# Side-chain edits in a minibinder against a Strongyloidea SXP/RAL-2 protein

The target is the SXP/RAL-2 family protein Ani s 5-like cation-binding domain-containing protein from Strongyloidea.

Target sequence: MMFSALCFVLTSSLIAATPLSRRMQDPMDRRISLDKLLDTKTSFTRAALDYYLDILDDYEDYVPKEIQEVFDDLTDSTKNEMVAAVNDIEAGKIKIPNNAQKIVDYIAKRTPQLGDNIDRAMDDLMDNVNKLRPETKTAFNKWWSRVFETVSVPRELLANRIARLIADFKAAYDKASQAIKDDVRKVWPEAYNLLESDFADRFAAAAKKFADGGLTMDIHVLSADADYPPKAPKVKINDRQRHFNDELGLDFDA

Starting binder: SRELLIGLLRVVYANKEIDEAERRLREAEDDGDDELADRYRAQIAFASNYFEQGAFQFMNAAAQL

The two are predicted to dock like this:
């Protein structure tokens, strides 16, 4: 139960951590690594894991310390076993239920260092919850319980219920008292930075649209040959070309 | 699994594109250049759709964990 909740928090934080930093300063290296990550037809690699952990480290200002602790000081052996576990699952060598909590529990058991880090992170989380004022602690317990209710739904409903959770949580945060927001800032300054960002607004709006519509748009698989980031195909002016070069880290002007 | 990361990267790059295009749109509007402003509005719409696709991909992939 707690591992499933931690997994959802980790996943959400990694998404939130990625778009708010400009530390991806080498677009050619990023583009090459992205192409390898987008190739879903090959095995998961140690290089892909290392890239993901580097992204997490690059965006630490938006990732709560408890979540960073999960990935602290991972040994080479632990990282290799994480990679092996993912590949065994994807190859069908290990039959794990299609339940996120059980998948997380399996990975933590297979990699004891990761399991120990998760346990320590959960202890630190509870210590921080105990520092909250009563109003904020009540709100935390409400949403913490909602996470467990969400992960308990049948798998075919899970994506919709996750989207609803994200949208409802952001809406509740926006309406929360300043006292609650001050407690969040004091205890989880990284989560505060995220929740106050334009990214969080955009992501919550997308989540609400997903949940309200019940029907996803067709998802276009980005091929290895596709331009990334996407170009507006009708831009033929110097400003657009300069913007593209700036995004790739080429010759930025002041 | 890896669709989670693809969704993340889409929303990252789309968010940067939206922010820049909104800045450029405000400049074009201040200059009274309606044609350029319309181009940046189209760019914002394109990038916003790409952001949504990435977010939808993320939510679907998260359900598989």

All structures and binding effects here are model predictions, so experiments might show something different.

## A55K

Against the starting design, our first incumbent, A55K is predicted to give a far poorer binder. Binder A55, in helix 2, rests against target F203, and the lysine candidate has no reliable bound structure. A long, charged side chain probably fits badly where a methyl group meets an aromatic ring.

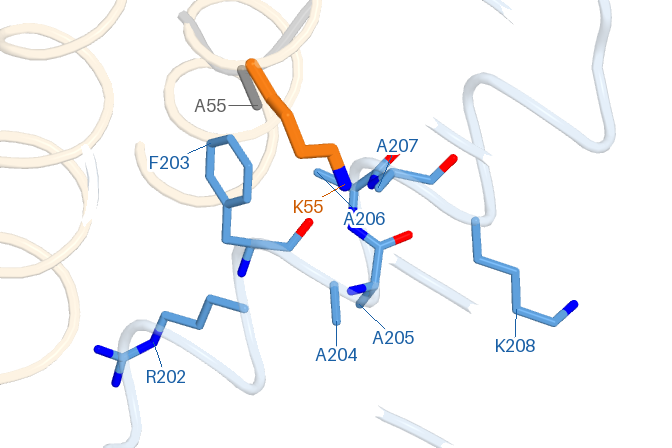
A55K laid onto the earlier design's pose, with the old side chain gray, the new one orange and target residues, including F203 and A206, blue. Dashes in these pictures mark polar contacts in a single prediction; the text goes by what most predictions agree on, which may be fewer bonds.

## S1R and I6F

In the S1R/I6F candidate, the modelled interaction is greatly weakened. In the incumbent, the binder's N-terminal S1 hydrogen-bonds to target E90, while I6 in helix 1 lies against target L38. The candidate cannot be placed with confidence. Arginine could in principle pair with E90, which makes crowding by phenylalanine a tempting explanation, but neither edit is tested alone.

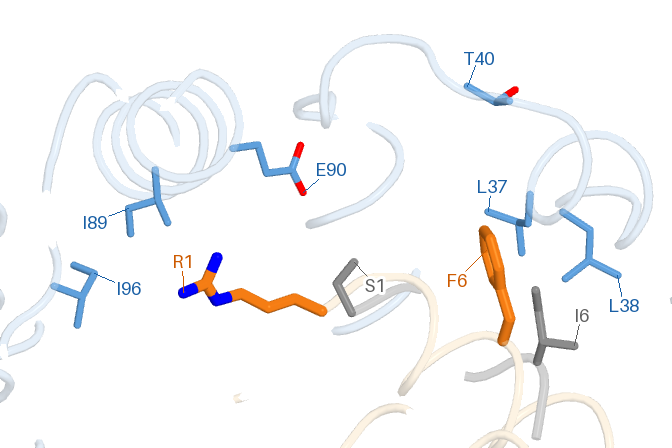
S1R and I6F with target L37, L38, T40 and E90.

## V12N and R24H

With V12N and R24H, predicted binding holds about steady. Neither helix 1 position has a consistent target contact beforehand. Afterwards, in a shifted pose, N12 meets target A16 and H24 grazes target Q241. Elsewhere, binder R2 trades a hydrogen bond to the target D39 backbone for contact with L38. These changes apparently add up to little, and the incumbent stays.

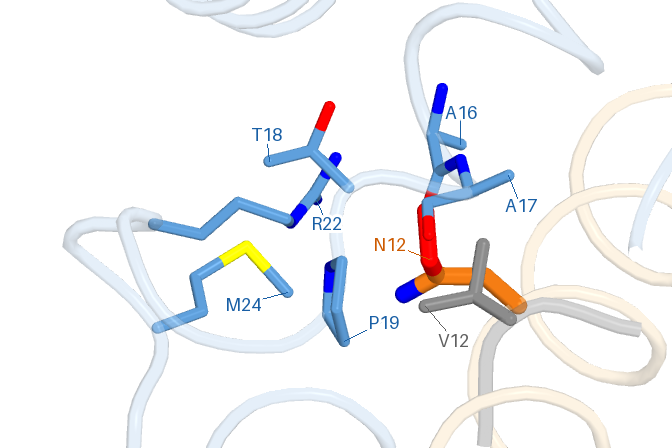
V12N with target A16, A17, T18 and P19.

## Y50H and F51D

The Y50H/F51D candidate shows sharply diminished computed binding. These helix 2 aromatics cover separate patches: Y50 lies on target Y228 and P230, and F51 sits among target F199, R202 and F203. No dependable pose remains after the edits. Placing a carboxylate beside two phenylalanines is likely costly even with R202 nearby, though the smaller, more polar histidine may contribute.

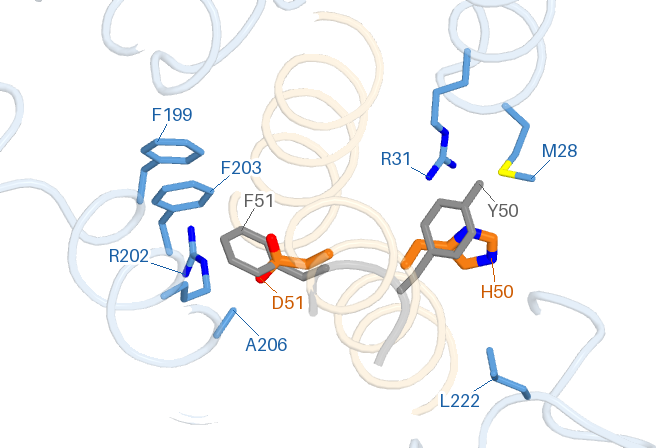
Y50H and F51D with target F199, R202, F203 and L222.

## Y13V and A63I

Against the incumbent, Y13V with A63I is predicted to make a poorer binder. In helix 1, V13 keeps the tyrosine's partner, target Y228, and adds M24. Near the end of helix 2, A63 touches target L158 and A159, whereas I63 retains only A159, and the pose moves. Either the lost ring or the added branched bulk could be responsible.

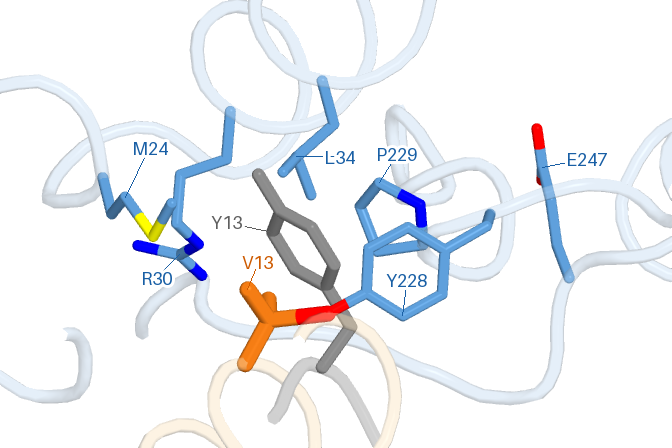
Y13V with target M24, Y228 and P229.

## D19L and F51L

In the D19L/F51L candidate, the predicted interaction is much weaker. Binder D19, in helix 1, forms a salt bridge with target R202 but also sits near the like-charged D198. Leucine can make neither interaction, while F51L takes away the ring facing target F199 and F203. With no trustworthy pose for the candidate and no single-edit comparison, the two effects cannot be separated.

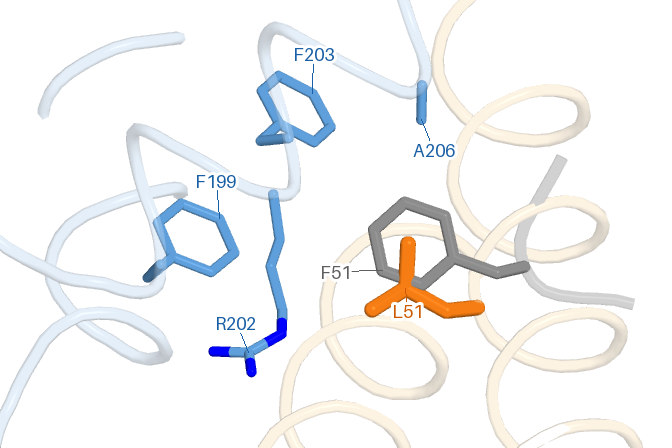
F51L with target F199, R202, F203 and A206.

## F51Y

With F51Y alone, modelled binding deteriorates versus the incumbent. Tyrosine keeps the contacts with target F199, R202 and F203 and adds hydrogen bonds to the F199 and F203 backbone, in a shifted pose. Accommodating the hydroxyl and stripping away its water may cost more than those bonds return.

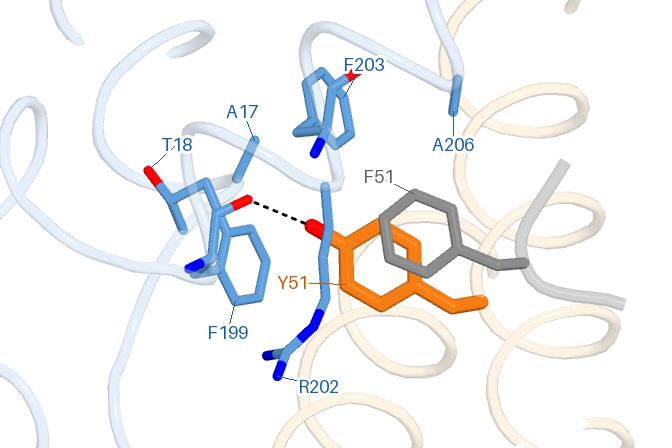
F51Y with target F199, R202 and F203.

## F51W

The F51W candidate has greatly diminished predicted binding. Where phenylalanine nestles against target F199, R202 and F203, tryptophan yields no convincing complex. Taken with F51Y, this suggests that being aromatic is not enough and that the site has little spare room.

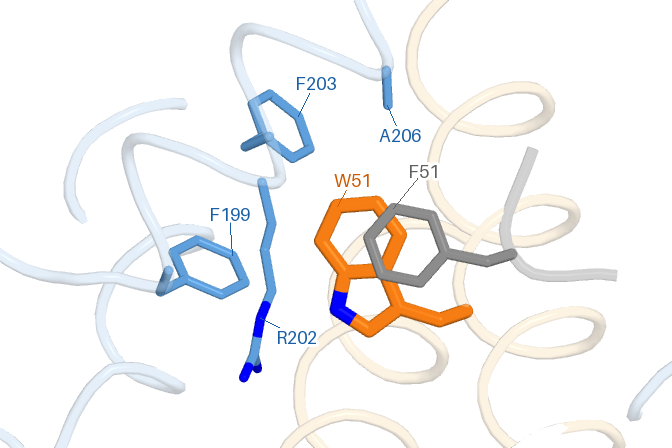
F51W with target F199, R202, F203 and A206.

## F56A

Against the incumbent, F56A is predicted to make a better binder. Binder F56, in helix 2, contacts target K209, F210, M217 and I219. Alanine keeps F210 and M217 and picks up L215. As the pose adjusts, binder F51 reaches target A206, binder E52 reaches L215, and binder R2 reaches L38. The large ring may have been preventing the helix from settling. This candidate becomes the incumbent.

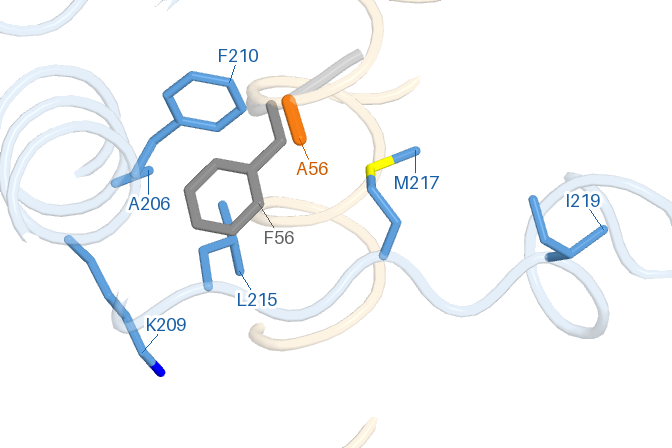
F56A with target K209, F210, L215, M217 and I219.

## R39W and Q53R

With R39W and Q53R added to helix 2, the computed interaction is weakened. Binder R39 only brushes target K234 and K236, and W39 lies against Q241 instead. Binder Q53 has more to lose: it hydrogen-bonds to the backbone of target T216 and D218 and fits against M217, D218 and L222. R53 merely skims that region, and the pose changes. Losing the glutamine's contacts is the likelier cause, although it is not isolated. Neither edit is kept.

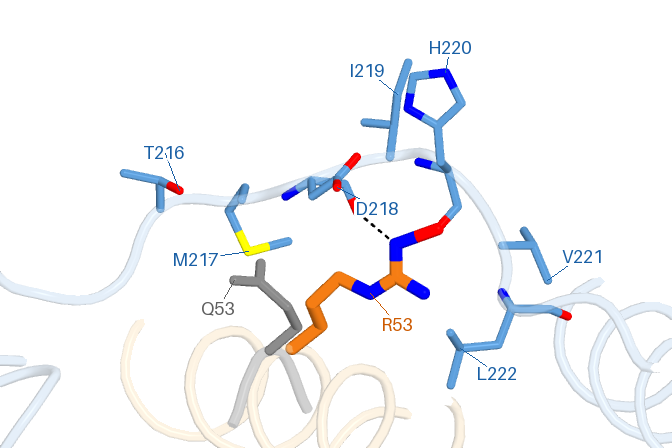
Q53R with target T216, M217, D218 and L222.

## F51V

With F51V, predicted binding falls far below the incumbent's. Binder F51 now touches target F199, R202, F203 and A206, whereas valine makes no lasting target contact, presumably because it is too short. New contacts elsewhere, such as binder M59 with target I166, do not compensate.

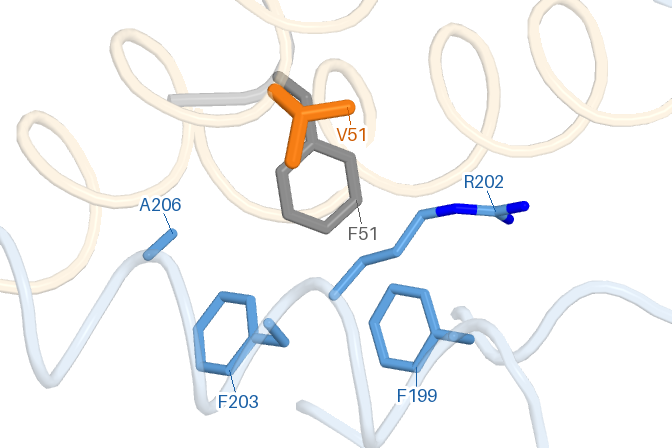
F51V with target F199, R202, F203 and A206.

## M59L and A63G

The M59L/A63G candidate shows enhanced modelled binding. In helix 2, L59 occupies the same hydrophobic patch as methionine, formed by target A163, A207 and F210. G63 gives up alanine's backbone hydrogen bond to target R155 and most of its contact with L158 and A159. The pose shifts and other contacts disappear too, so the contacts do not explain the gain. Both edits join F56A in the incumbent.

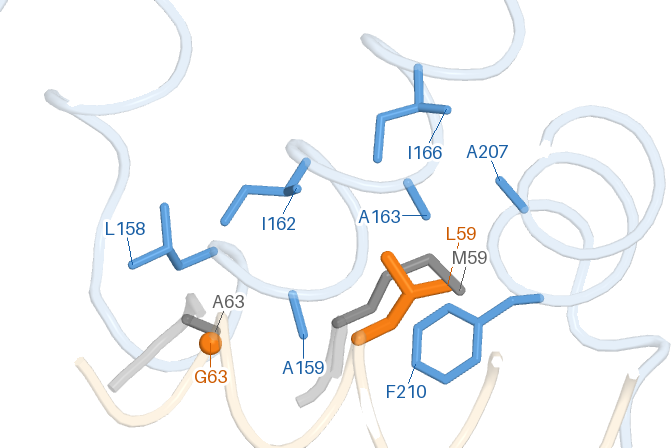
M59L and A63G with target L158, A159, A163, A207 and F210.

## F51W and A55W

Against the incumbent, F51W with A55W is expected to leave a far poorer binder. Binder F51 and A55 sit one helical turn apart and share target F203, and with two tryptophans there no reliable pose emerges. Crowding is plausible, but F51W alone was already very damaging, so this says little about A55W.

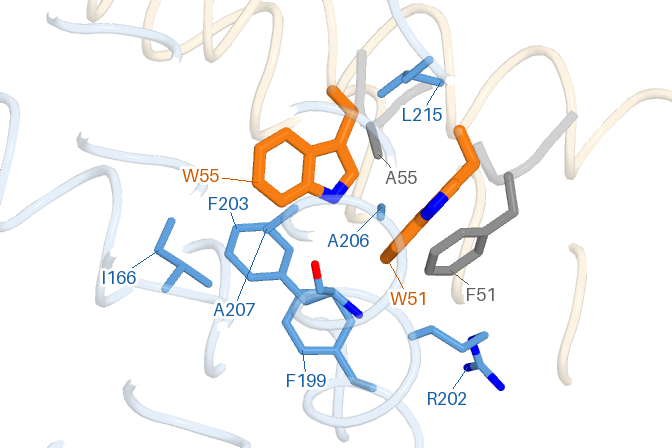
F51W and A55W with target F199, R202, F203 and A207.

## R39Q and A47W

In the R39Q/A47W candidate, the predicted interaction is strengthened. Both helix 2 positions gain a hold on a target loop. R39 only grazes target P233 and K234, while Q39 lies against V235 and hydrogen-bonds to the K236 backbone. A47 has no regular partner, while W47 covers target P230 and A232, a nonpolar surface suited to a broad ring. Nearby, binder Y40 meets target V235, and binder Q43 bonds to the P233 backbone. Either edit could drive the gain, and both are carried forward.

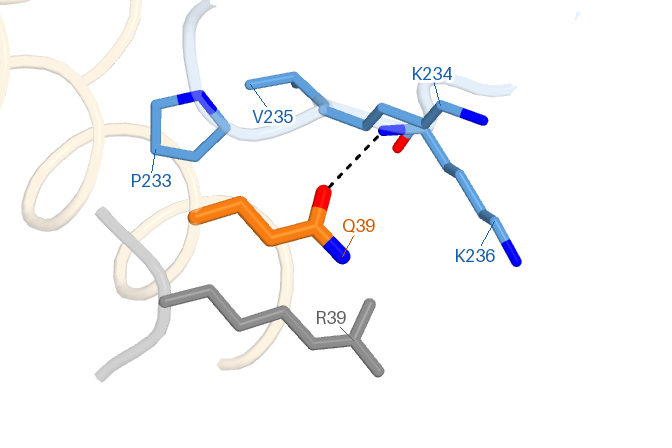
R39Q with target P233, K234, V235 and K236.

## N15D and N60F

With N15D and N60F, computed binding stays about level with the incumbent's. Binder position 15, in helix 1, remains against target F199, and its hydrogen bond to R202 becomes a salt bridge. Binder D19 and E22 already pair with that arginine, so another acid may add little. In helix 2, F60 touches target M217 just as asparagine does. The incumbent stays.

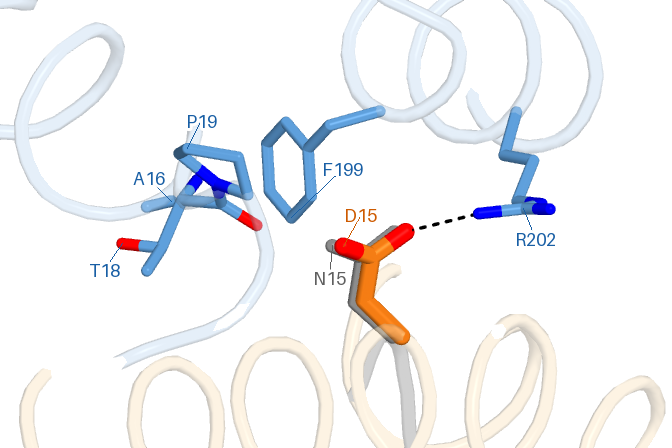
N15D with target F199 and R202.

## The best design and what this target wants

The best design carries R39Q, A47W, F56A, M59L and A63G. It is predicted to bind far better than the start, with a confidently modelled interface.

Final binder: SRELLIGLLRVVYANKEIDEAERRLREAEDDGDDELADQYRAQIAFWSNYFEQGAAQFLNAAGQL

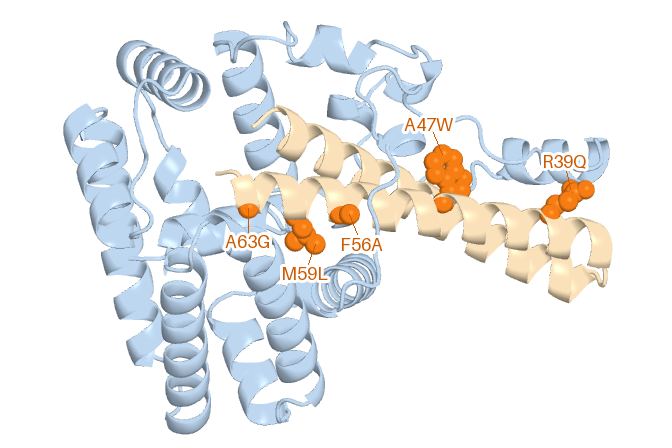
The whole final complex, with the target pale blue, the binder pale orange and side chains that differ from the start as orange spheres.

The predictions most clearly favor phenylalanine at binder position 51, facing target F199, R202 and F203. Tyrosine, tryptophan and valine each do worse as single edits. Along the same helix, they favor alanine over lysine at 55 and alanine over phenylalanine at 56.

Evidence from paired edits is less specific. It supports leucine at binder 59 together with glycine at 63, and glutamine at 53 for backbone hydrogen bonds to target T216 and D218. It also supports glutamine at binder 39 with tryptophan at 47, engaging the target loop from P230 to K236. Binder S1, I6, Y13, D19 and Y50 are sensible to retain, though none is tested alone.

Above all, the predictions argue against replacing binder F51 or putting long, bulky side chains at 55 and 56, where helix 2 appears to need a close approach to the target.